User: What is the target?

Expert: It is a phage tail fiber protein from Pseudomonas, possibly just one domain of it. The site is a stretch of strands and adjoining loops, mixing hydrophobic and charged side chains.

User: The target sequence is: MSAAVTLDSLTYYLSNQAIASRPTAWTVSLHSAAPGVDGIANELAYSGYARRAVVFDFDDSAPAAPFASNTADLTFPAPGTDQTVTHVVVWGGSVPLVIQALRDPKTLPAGVDAILAAGELIIGGTN

The starting 64-residue minibinder is: QPKRAYLYSERFYDAIERALRDGNERLRERFRRRLRERFGSNPDAMREAARRGELPPIALRLFQ

Co-folded model of the target and the binder:
């Protein structure tokens, strides 16, 4: 969870102060190196790149470790030049919610679409 | 030459490892369902995808 989500959680559960309204739309960005605390650094910028809308469903099969995952493939159109992806960020509106590293840096070759396959972008699921 | 570059977060690996380690059949079947949507019930397609780096090899263990 991002620093922004952590602050909202502490505010919501441990004080009488209001937090910001819940997001109404979610997107995913791709990054060539660590995005930083605010999720902004190192976002890809190739021609045709844009963040992709995501819809989550939820799984509580392990009640101590519920998780969300994407319901459909997220397709980033092929770049014109080779790119490297090391991290993804999930956004709620303009707020970075989750920053995740890939297991391994992935080369995104020119002419090849990048895919986050359905069910494979996992949020939560760790206690 | 791969036609698509598949991106896997370390959270996906962790979730599969947990499903395998804990013996949680409901969670295993949820992951199996997603993989069947992508590959059909074709184990050779999944093995070939893993060999090409298009599927994490640990995912094959869901089907033994």
């Amino acid at each position: 969870m991002s620093a922004a989500v952590t602050l909202d959680s502490l505010t919501y559960y441990l004080s009488n102060q209001a937090i910001a309204s819940r997001p109404t739309a979610w997107t995913v960005s791709l990054h060539s190196a660590a995005p930083g605390v605010d999720g902004i650094a190192n976002e890809l910028a190739y021609s045709g790149y844009a963040r992709r809308a995501v819809v989550f469903d939820f799984d509580d099969s392990a009640p101590a470790a519920p998780f969300a995952s994407n319901t459909a493939d997220l397709t980033f159109p092929a770049p014109g030049t080779d790119q490297t992806v090391t991290h993804v960020v999930v956004w709620g509106g303009s707020v970075p919610l989750v920053i995740q590293a890939l297991r391994d840096p992935k080369t995104l070759p020119a002419g090849v679409d990048a895919i986050l396959a359905a069910g494979e972008l996992i949020i939560g699921g760790t206690n | 030459q791969p036609k698509r570059a598949y991106l896997y977060s370390e959270r996906f690996y962790d979730a599969i490892e947990r499903a395998l380690r804990d013996g949680n059949e409901r969670l295993r079947e949820r992951f199996r369902r997603r993989l069947r949507e992508r590959f059909g019930s074709n184990p050779d397609a999944m093995r070939e995808a893993a060999r090409r780096g298009e599927l994490p090899p640990i995912a094959l263990r869901l089907f033994q």

How is each replacement judged?

Expert: Against the parent sequence, meaning the best design so far. Every structure and binding outcome here is a prediction from a modeled interface, with nothing measured.

User: Is binding better after p.Tyr6Arg in the binder, or not?

Expert: Not. It's predicted to be worse. Tyr6, in the binder's first strand, rests on target Ile115 and Ala117. With arginine, no reliable bound structure emerges, perhaps because a flexible, charged side chain covers that nonpolar patch poorly.

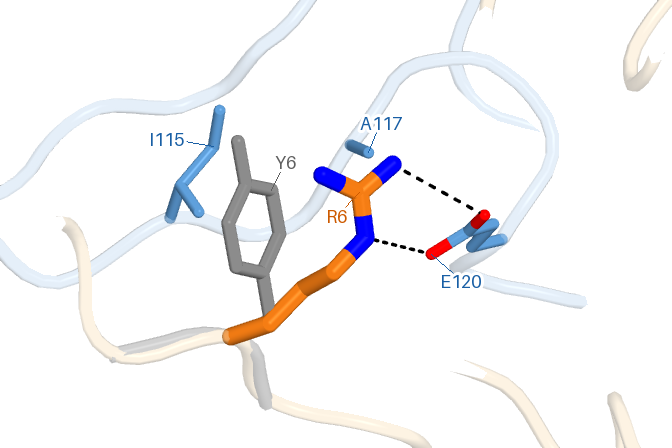
Binder p.Tyr6Arg near target Ile115, Ala117 and Glu120, with the old side chain gray, the new orange and target residues blue. Here and below, any dashes link polar atoms that lie close in one sampled model; a bond that most other predictions lack is treated as absent in the text.

User: Does p.Phe12Tyr reduce the binder's affinity for the target?

Expert: No, it greatly raises predicted affinity. In the first helix, tyrosine keeps phenylalanine's contacts with target Glu120 and Ile122 and adds Gly119, while binder Ser9 gains hydrogen bonds to the Glu120 backbone. A ring with a polar tip may suit this partly polar spot. Tyr12 enters the parent sequence.

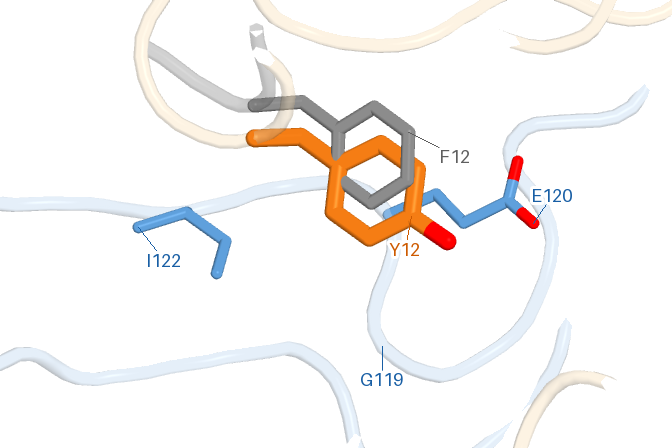
p.Phe12Tyr beside target Gly119, Glu120 and Ile122.

User: Say we engineered p.Ser9Arg, p.Arg11Ser, p.Arg30Tyr and p.Arg34Gln into the binder. Gain, loss, or no real change in binding?

Expert: A large predicted loss, with no trustworthy placement. In the parent sequence, Ser9 and Arg11 hydrogen-bond to target Gln100, while second-helix Arg30 and Arg34 form salt bridges with target Asp57. No single replacement can be blamed.

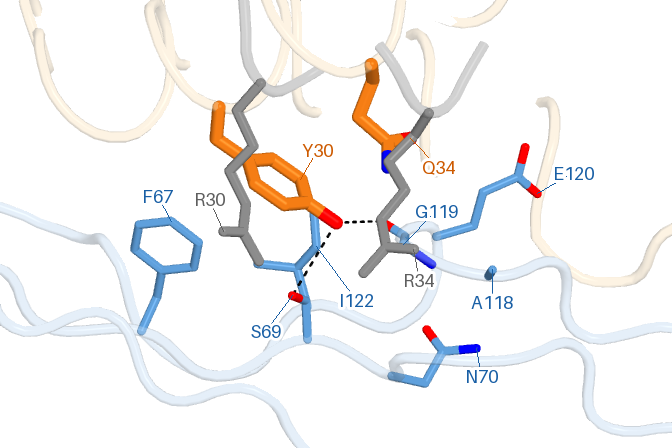
p.Arg30Tyr and p.Arg34Gln near target Phe67, Ser69 and Ala118.

User: Is binding better after p.Met46Arg?

Expert: No, it's modeled as worse. Neither residue at this third-helix position keeps contact with the target. Binder Ser9 loses its bonds to target Glu120 while binder Tyr8 gains one, but the contacts offer no direct explanation.

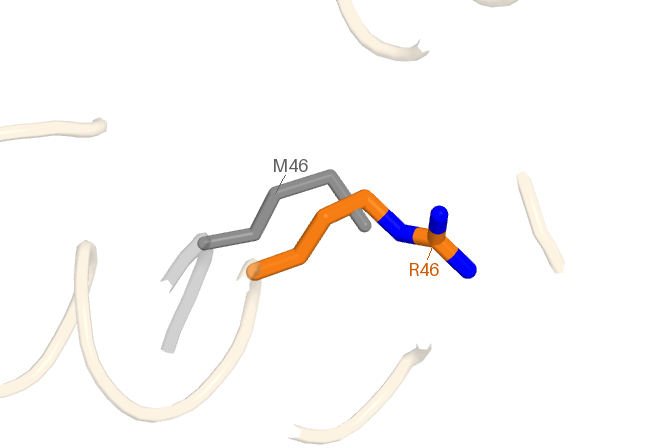
p.Met46Arg, with no target residue close enough to draw.

User: Do p.Pro2Ile, p.Tyr12His, p.Arg30Lys and p.Leu55Val together reduce affinity?

Expert: Yes, predicted affinity falls sharply, and the binding mode becomes uncertain. Loop residues Pro2 and Leu55 have little or no target contact, so the likelier causes are shrinking Tyr12's ring or disturbing Arg30's bonds to target Asp57, Asp59 and Ser69.

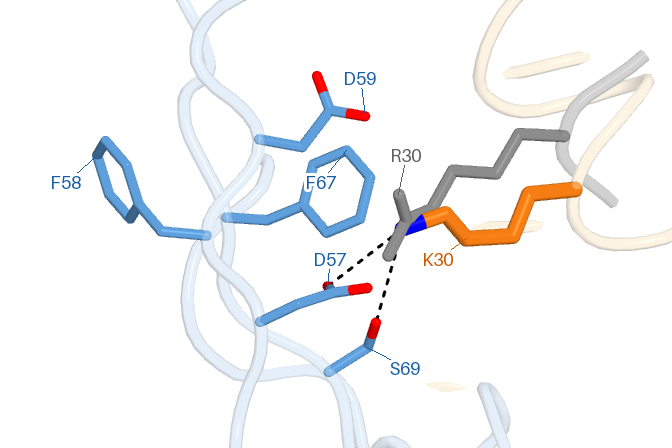
p.Arg30Lys near target Asp57, Asp59, Phe67 and Ser69.

User: Say we introduce p.Lys3Pro, p.Leu27Lys, p.Arg34Leu and p.Glu54Met. Gain, loss, or no real change?

Expert: A large computed loss, with no dependable complex. Lys3 only grazes the target, but Leu27 lies against target Phe67, and Arg34 and Glu54 pair with target Asp57 and Lys106. Charging a hydrophobic contact and removing salt bridges could each hurt.

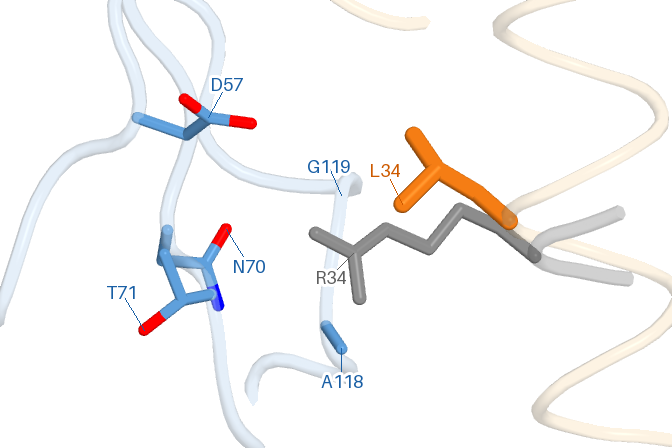
p.Arg34Leu near target Asp57, Thr71 and Ala118.

User: Is binding better after p.Arg30Asp, or not?

Expert: Not. It's predicted to be far worse. Arginine's salt bridges to target Asp57 and Asp59 disappear, along with its Phe67 and Ser69 contacts. Aspartate puts negative charge beside Asp59, so repulsion probably compounds the lost coverage.

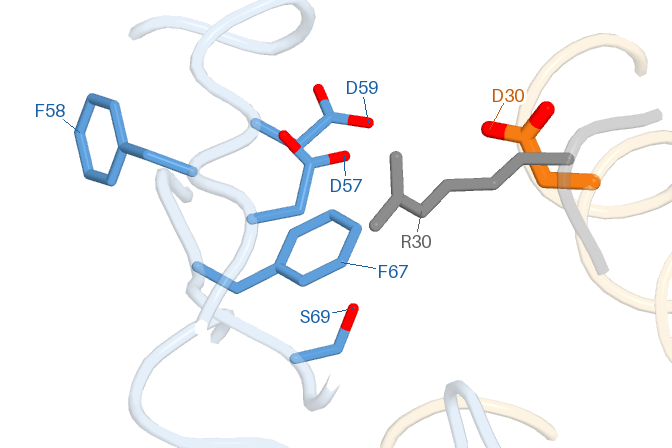
p.Arg30Asp facing target Asp57 and Asp59.

User: Does p.Arg38Met reduce affinity?

Expert: Yes, heavily, in the prediction. Arg38, on the second helix, forms a salt bridge with target Glu120. Methionine cannot, and the binder finds no convincing position, suggesting that this charge pair helps anchor it.

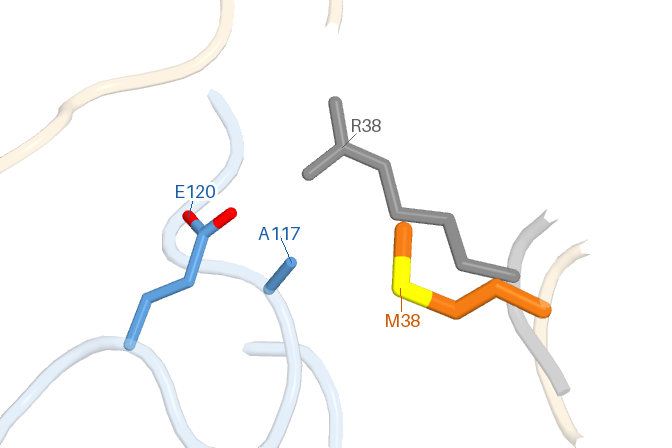
p.Arg38Met near target Ala117 and Glu120.

User: Say we make p.Tyr6Gln. Gain, loss, or no real change?

Expert: A large predicted loss. As with arginine, no reliable complex forms. Glutamine is neutral, so charge alone cannot explain both results; target Ile115 and Ala117 seem to prefer the ring's broad nonpolar face.

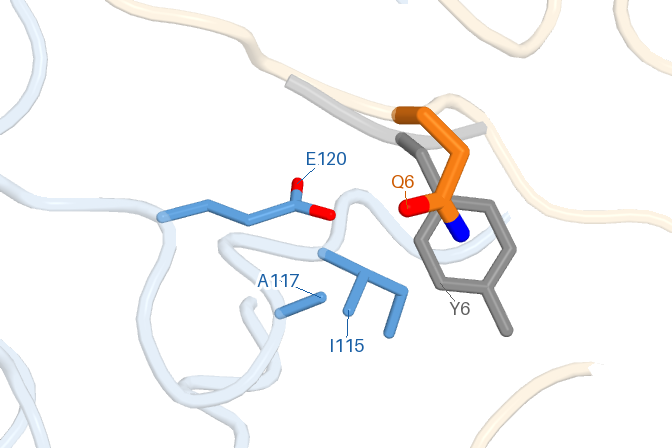
p.Tyr6Gln beside target Ile115 and Ala117.

User: Is binding better after p.Asp14Thr?

Expert: Not better; it's predicted to be about unchanged. First-helix Asp14 forms a salt bridge with target Arg103, whereas threonine makes no lasting contact. That bridge appears dispensable, but without a gain the parent sequence stays.

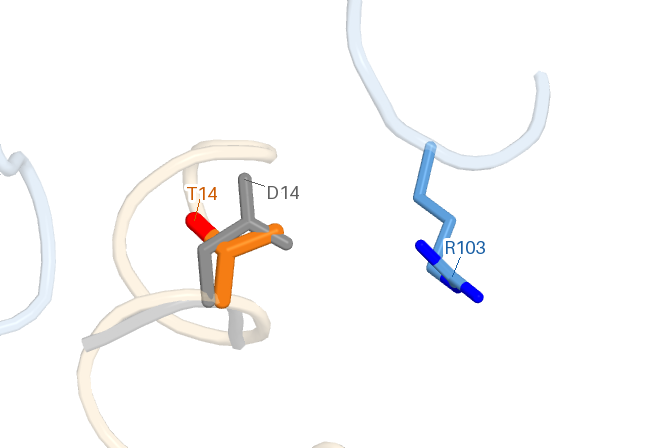
p.Asp14Thr near target Arg103.

User: Does p.Tyr12Ser reduce affinity?

Expert: Yes, the modeled drop is large, and the placement is unreliable. Serine keeps a hydroxyl but lacks the ring that spans target Gly119, Glu120 and Ile122. Tyrosine's advantage probably depends on its bulk and reach.

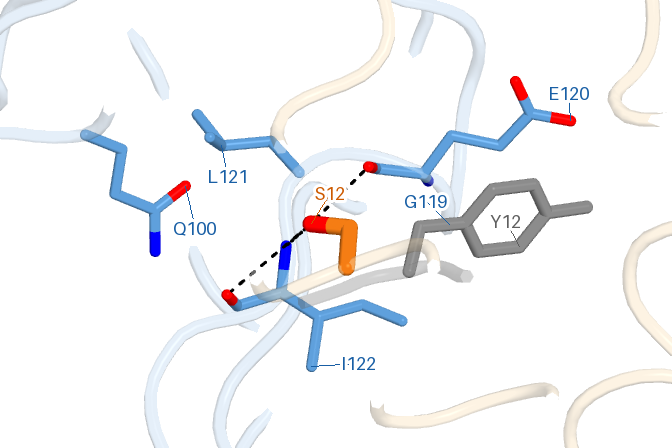
p.Tyr12Ser near target Gly119, Glu120 and Ile122.

User: Say we put in p.Tyr8His. Gain, loss, or no real change?

Expert: A predicted gain. Tyr8, in the loop after the first strand, only brushes the target. Histidine hydrogen-bonds to target Glu120 and makes a backbone bond with target Arg103, though binder Ser9 loses its Glu120 bonds. The smaller polar ring may fit better here, and His8 is carried forward.

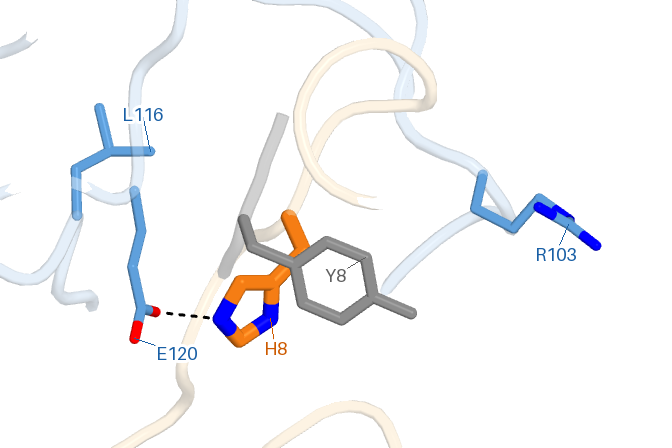
p.Tyr8His near target Arg103, Leu116 and Glu120.

User: Is binding better after p.Ser9Thr with p.Glu10Gln?

Expert: Better, yes, as modeled. Loop residue Thr9 keeps serine's hydrogen bond to target Gln100 and also touches Ala101, plausibly through its extra methyl. Gln10, starting the first helix, keeps the backbone bond to target Ala101 and adds a hydrogen bond to Arg103. Both are kept, and this step cannot divide the credit.

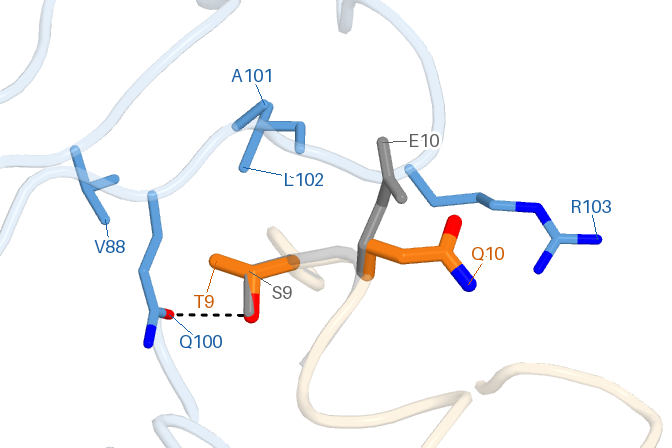
p.Ser9Thr and p.Glu10Gln beside target Gln100, Ala101 and Arg103.

User: Does p.Gln10Met reduce affinity?

Expert: Yes, it reduces predicted affinity. Methionine still lies against target Arg103 and keeps the backbone bond to Ala101, but loses glutamine's hydrogen bond to Arg103. That suggests the polar amide matters.

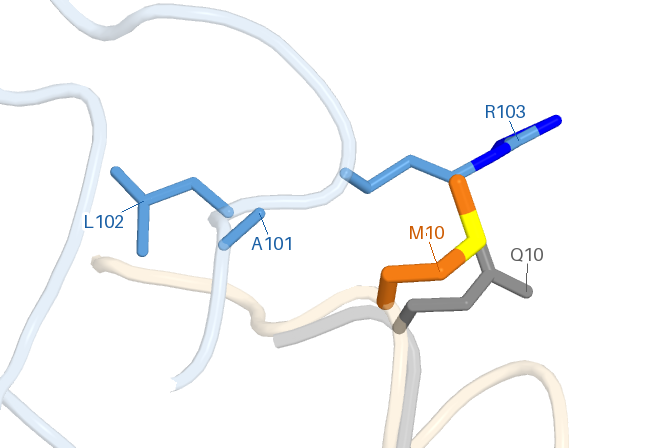
p.Gln10Met beside target Ala101 and Arg103.

User: Say we engineer in p.Ala15Met. Gain, loss, or no real change?

Expert: No real change is predicted. On the first helix, alanine touches target Ile122, and methionine reaches Phe67 and Gly125 too. Binder His8 and Thr9 lose some contacts, possibly offsetting that. The parent sequence keeps alanine.

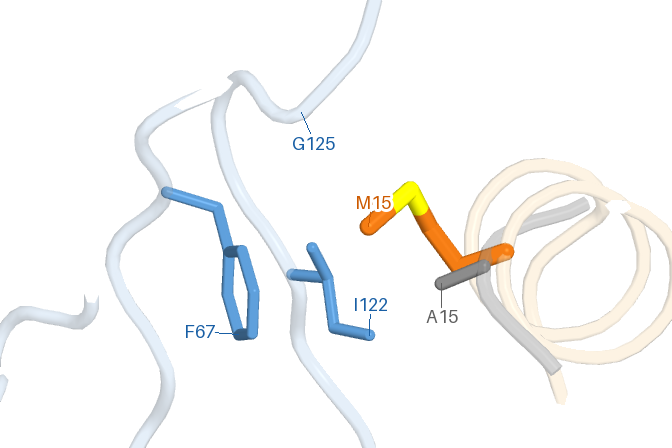
p.Ala15Met among target Phe67, Ile122 and Gly125.

User: Is binding better after p.Ala5Glu, p.Tyr12Asp, p.Arg30Lys and p.Leu55Phe, or not?

Expert: Not. It's computed to be far worse. Glu5 gains a salt bridge to target Lys106, and Phe55, like leucine, hardly reaches the target. Lys30 keeps the bridge to target Asp57 but loses Asp59. Asp12 gives up target Ile122 and brings negative charge near Glu120, making it a likely culprit, though an unproven one.

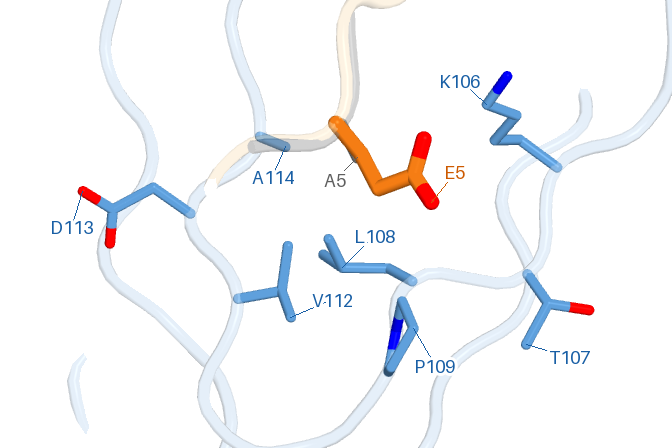
p.Ala5Glu near target Lys106, Leu108, Pro109 and Val112.

User: Do p.Arg4Asp, p.His8Glu, p.Arg26Tyr and p.Leu55Tyr reduce affinity?

Expert: Yes, steeply, in the prediction, leaving no credible bound arrangement. Arg4 ordinarily rests on target Ile115 and Arg26 on target Ser61, while Leu55 is peripheral. Glu8 could repel target Glu120, histidine's hydrogen-bond partner, but this step doesn't isolate that effect.

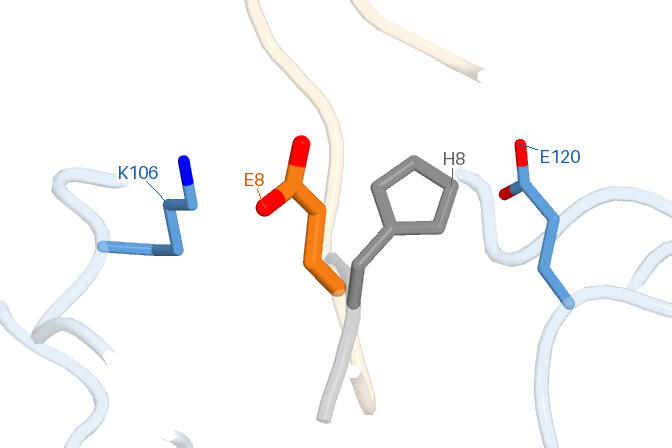
p.His8Glu near target Lys106 and Glu120.

User: Say we choose p.Ala5Trp. Gain, loss, or no real change?

Expert: A predicted loss. Tryptophan preserves the strand's backbone bonds to target Asp113 and Ile115 and adds contact with Val85, Lys106, Thr107 and Leu108. However, binder Leu7 loses target Lys106, and binder Gln10 loses its backbone bond to target Ala101. The bulky ring may nudge the binder out of place.

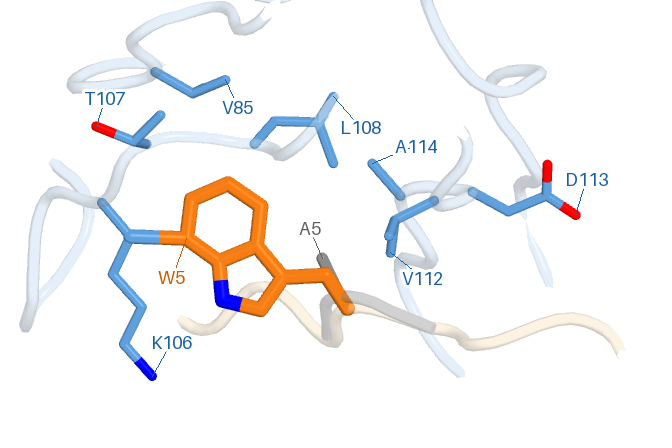
p.Ala5Trp beside target Val85, Lys106, Thr107 and Leu108.

User: Is binding better after p.Ala15Met, p.Arg30Trp, p.Leu35Ile and p.Met46Arg?

Expert: Better, yes, by prediction, and all are kept. Trp30 gives up arginine's salt bridges but hydrogen-bonds to target Asp59 and spreads across Phe67, Ser69, Gly119 and Ile122. Met15 again reaches target Phe67 and Gly125, while Ile35 and Arg46 make no persistent contact. Alone, Met15 is neutral and Arg46 unfavorable, so Trp30 is a plausible contributor, but only the combination is shown to help.

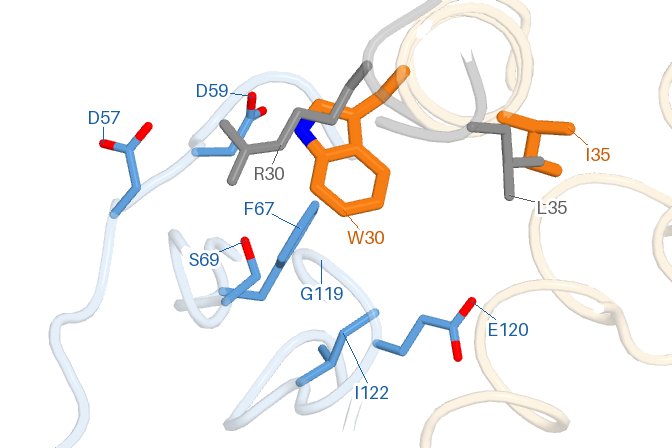
p.Arg30Trp and p.Leu35Ile, with target Asp59, Phe67, Ser69, Gly119 and Ile122.

User: Which design is best overall?

Expert: That one, with a confidently modeled interface and far better predicted binding than the start. It carries p.Tyr8His, p.Ser9Thr, p.Glu10Gln, p.Phe12Tyr, p.Ala15Met, p.Arg30Trp, p.Leu35Ile and p.Met46Arg.

Its sequence is: QPKRAYLHTQRYYDMIERALRDGNERLREWFRRRIRERFGSNPDARREAARRGELPPIALRLFQ

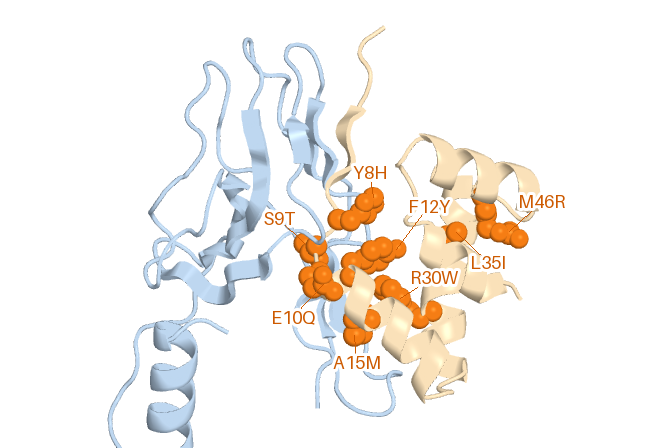
The final complex, with the target pale blue, the binder pale orange and side chains that differ from the start as orange spheres.

User: What does this target want from a binder?

Expert: The predictions favor a strand whose backbone pairs with target Asp113 and Ile115, with a small residue at binder position 5, tyrosine at 6 covering target Ile115, and Leu7 nestled among target Leu102, Ala114 and Leu116.

Around target Glu120, they favor the binder's hydrogen-bonding His8, aromatic Tyr12 and positive Arg38. Binder Thr9 and Gln10 suit the stretch from target Gln100 to Arg103. Over target Phe67 and Ile122, the best design places a hydrophobic group of Met15, Leu27, Trp30 and Phe31, with tryptophan still offering target Asp59 a hydrogen bond.

They disfavor acidic side chains facing target Asp59 and probably Glu120, losing the ring at binder position 6 or 12, removing the charge at 38, and methionine at 10. Extra contact alone is no guarantee of better predicted binding, as tryptophan at position 5 shows.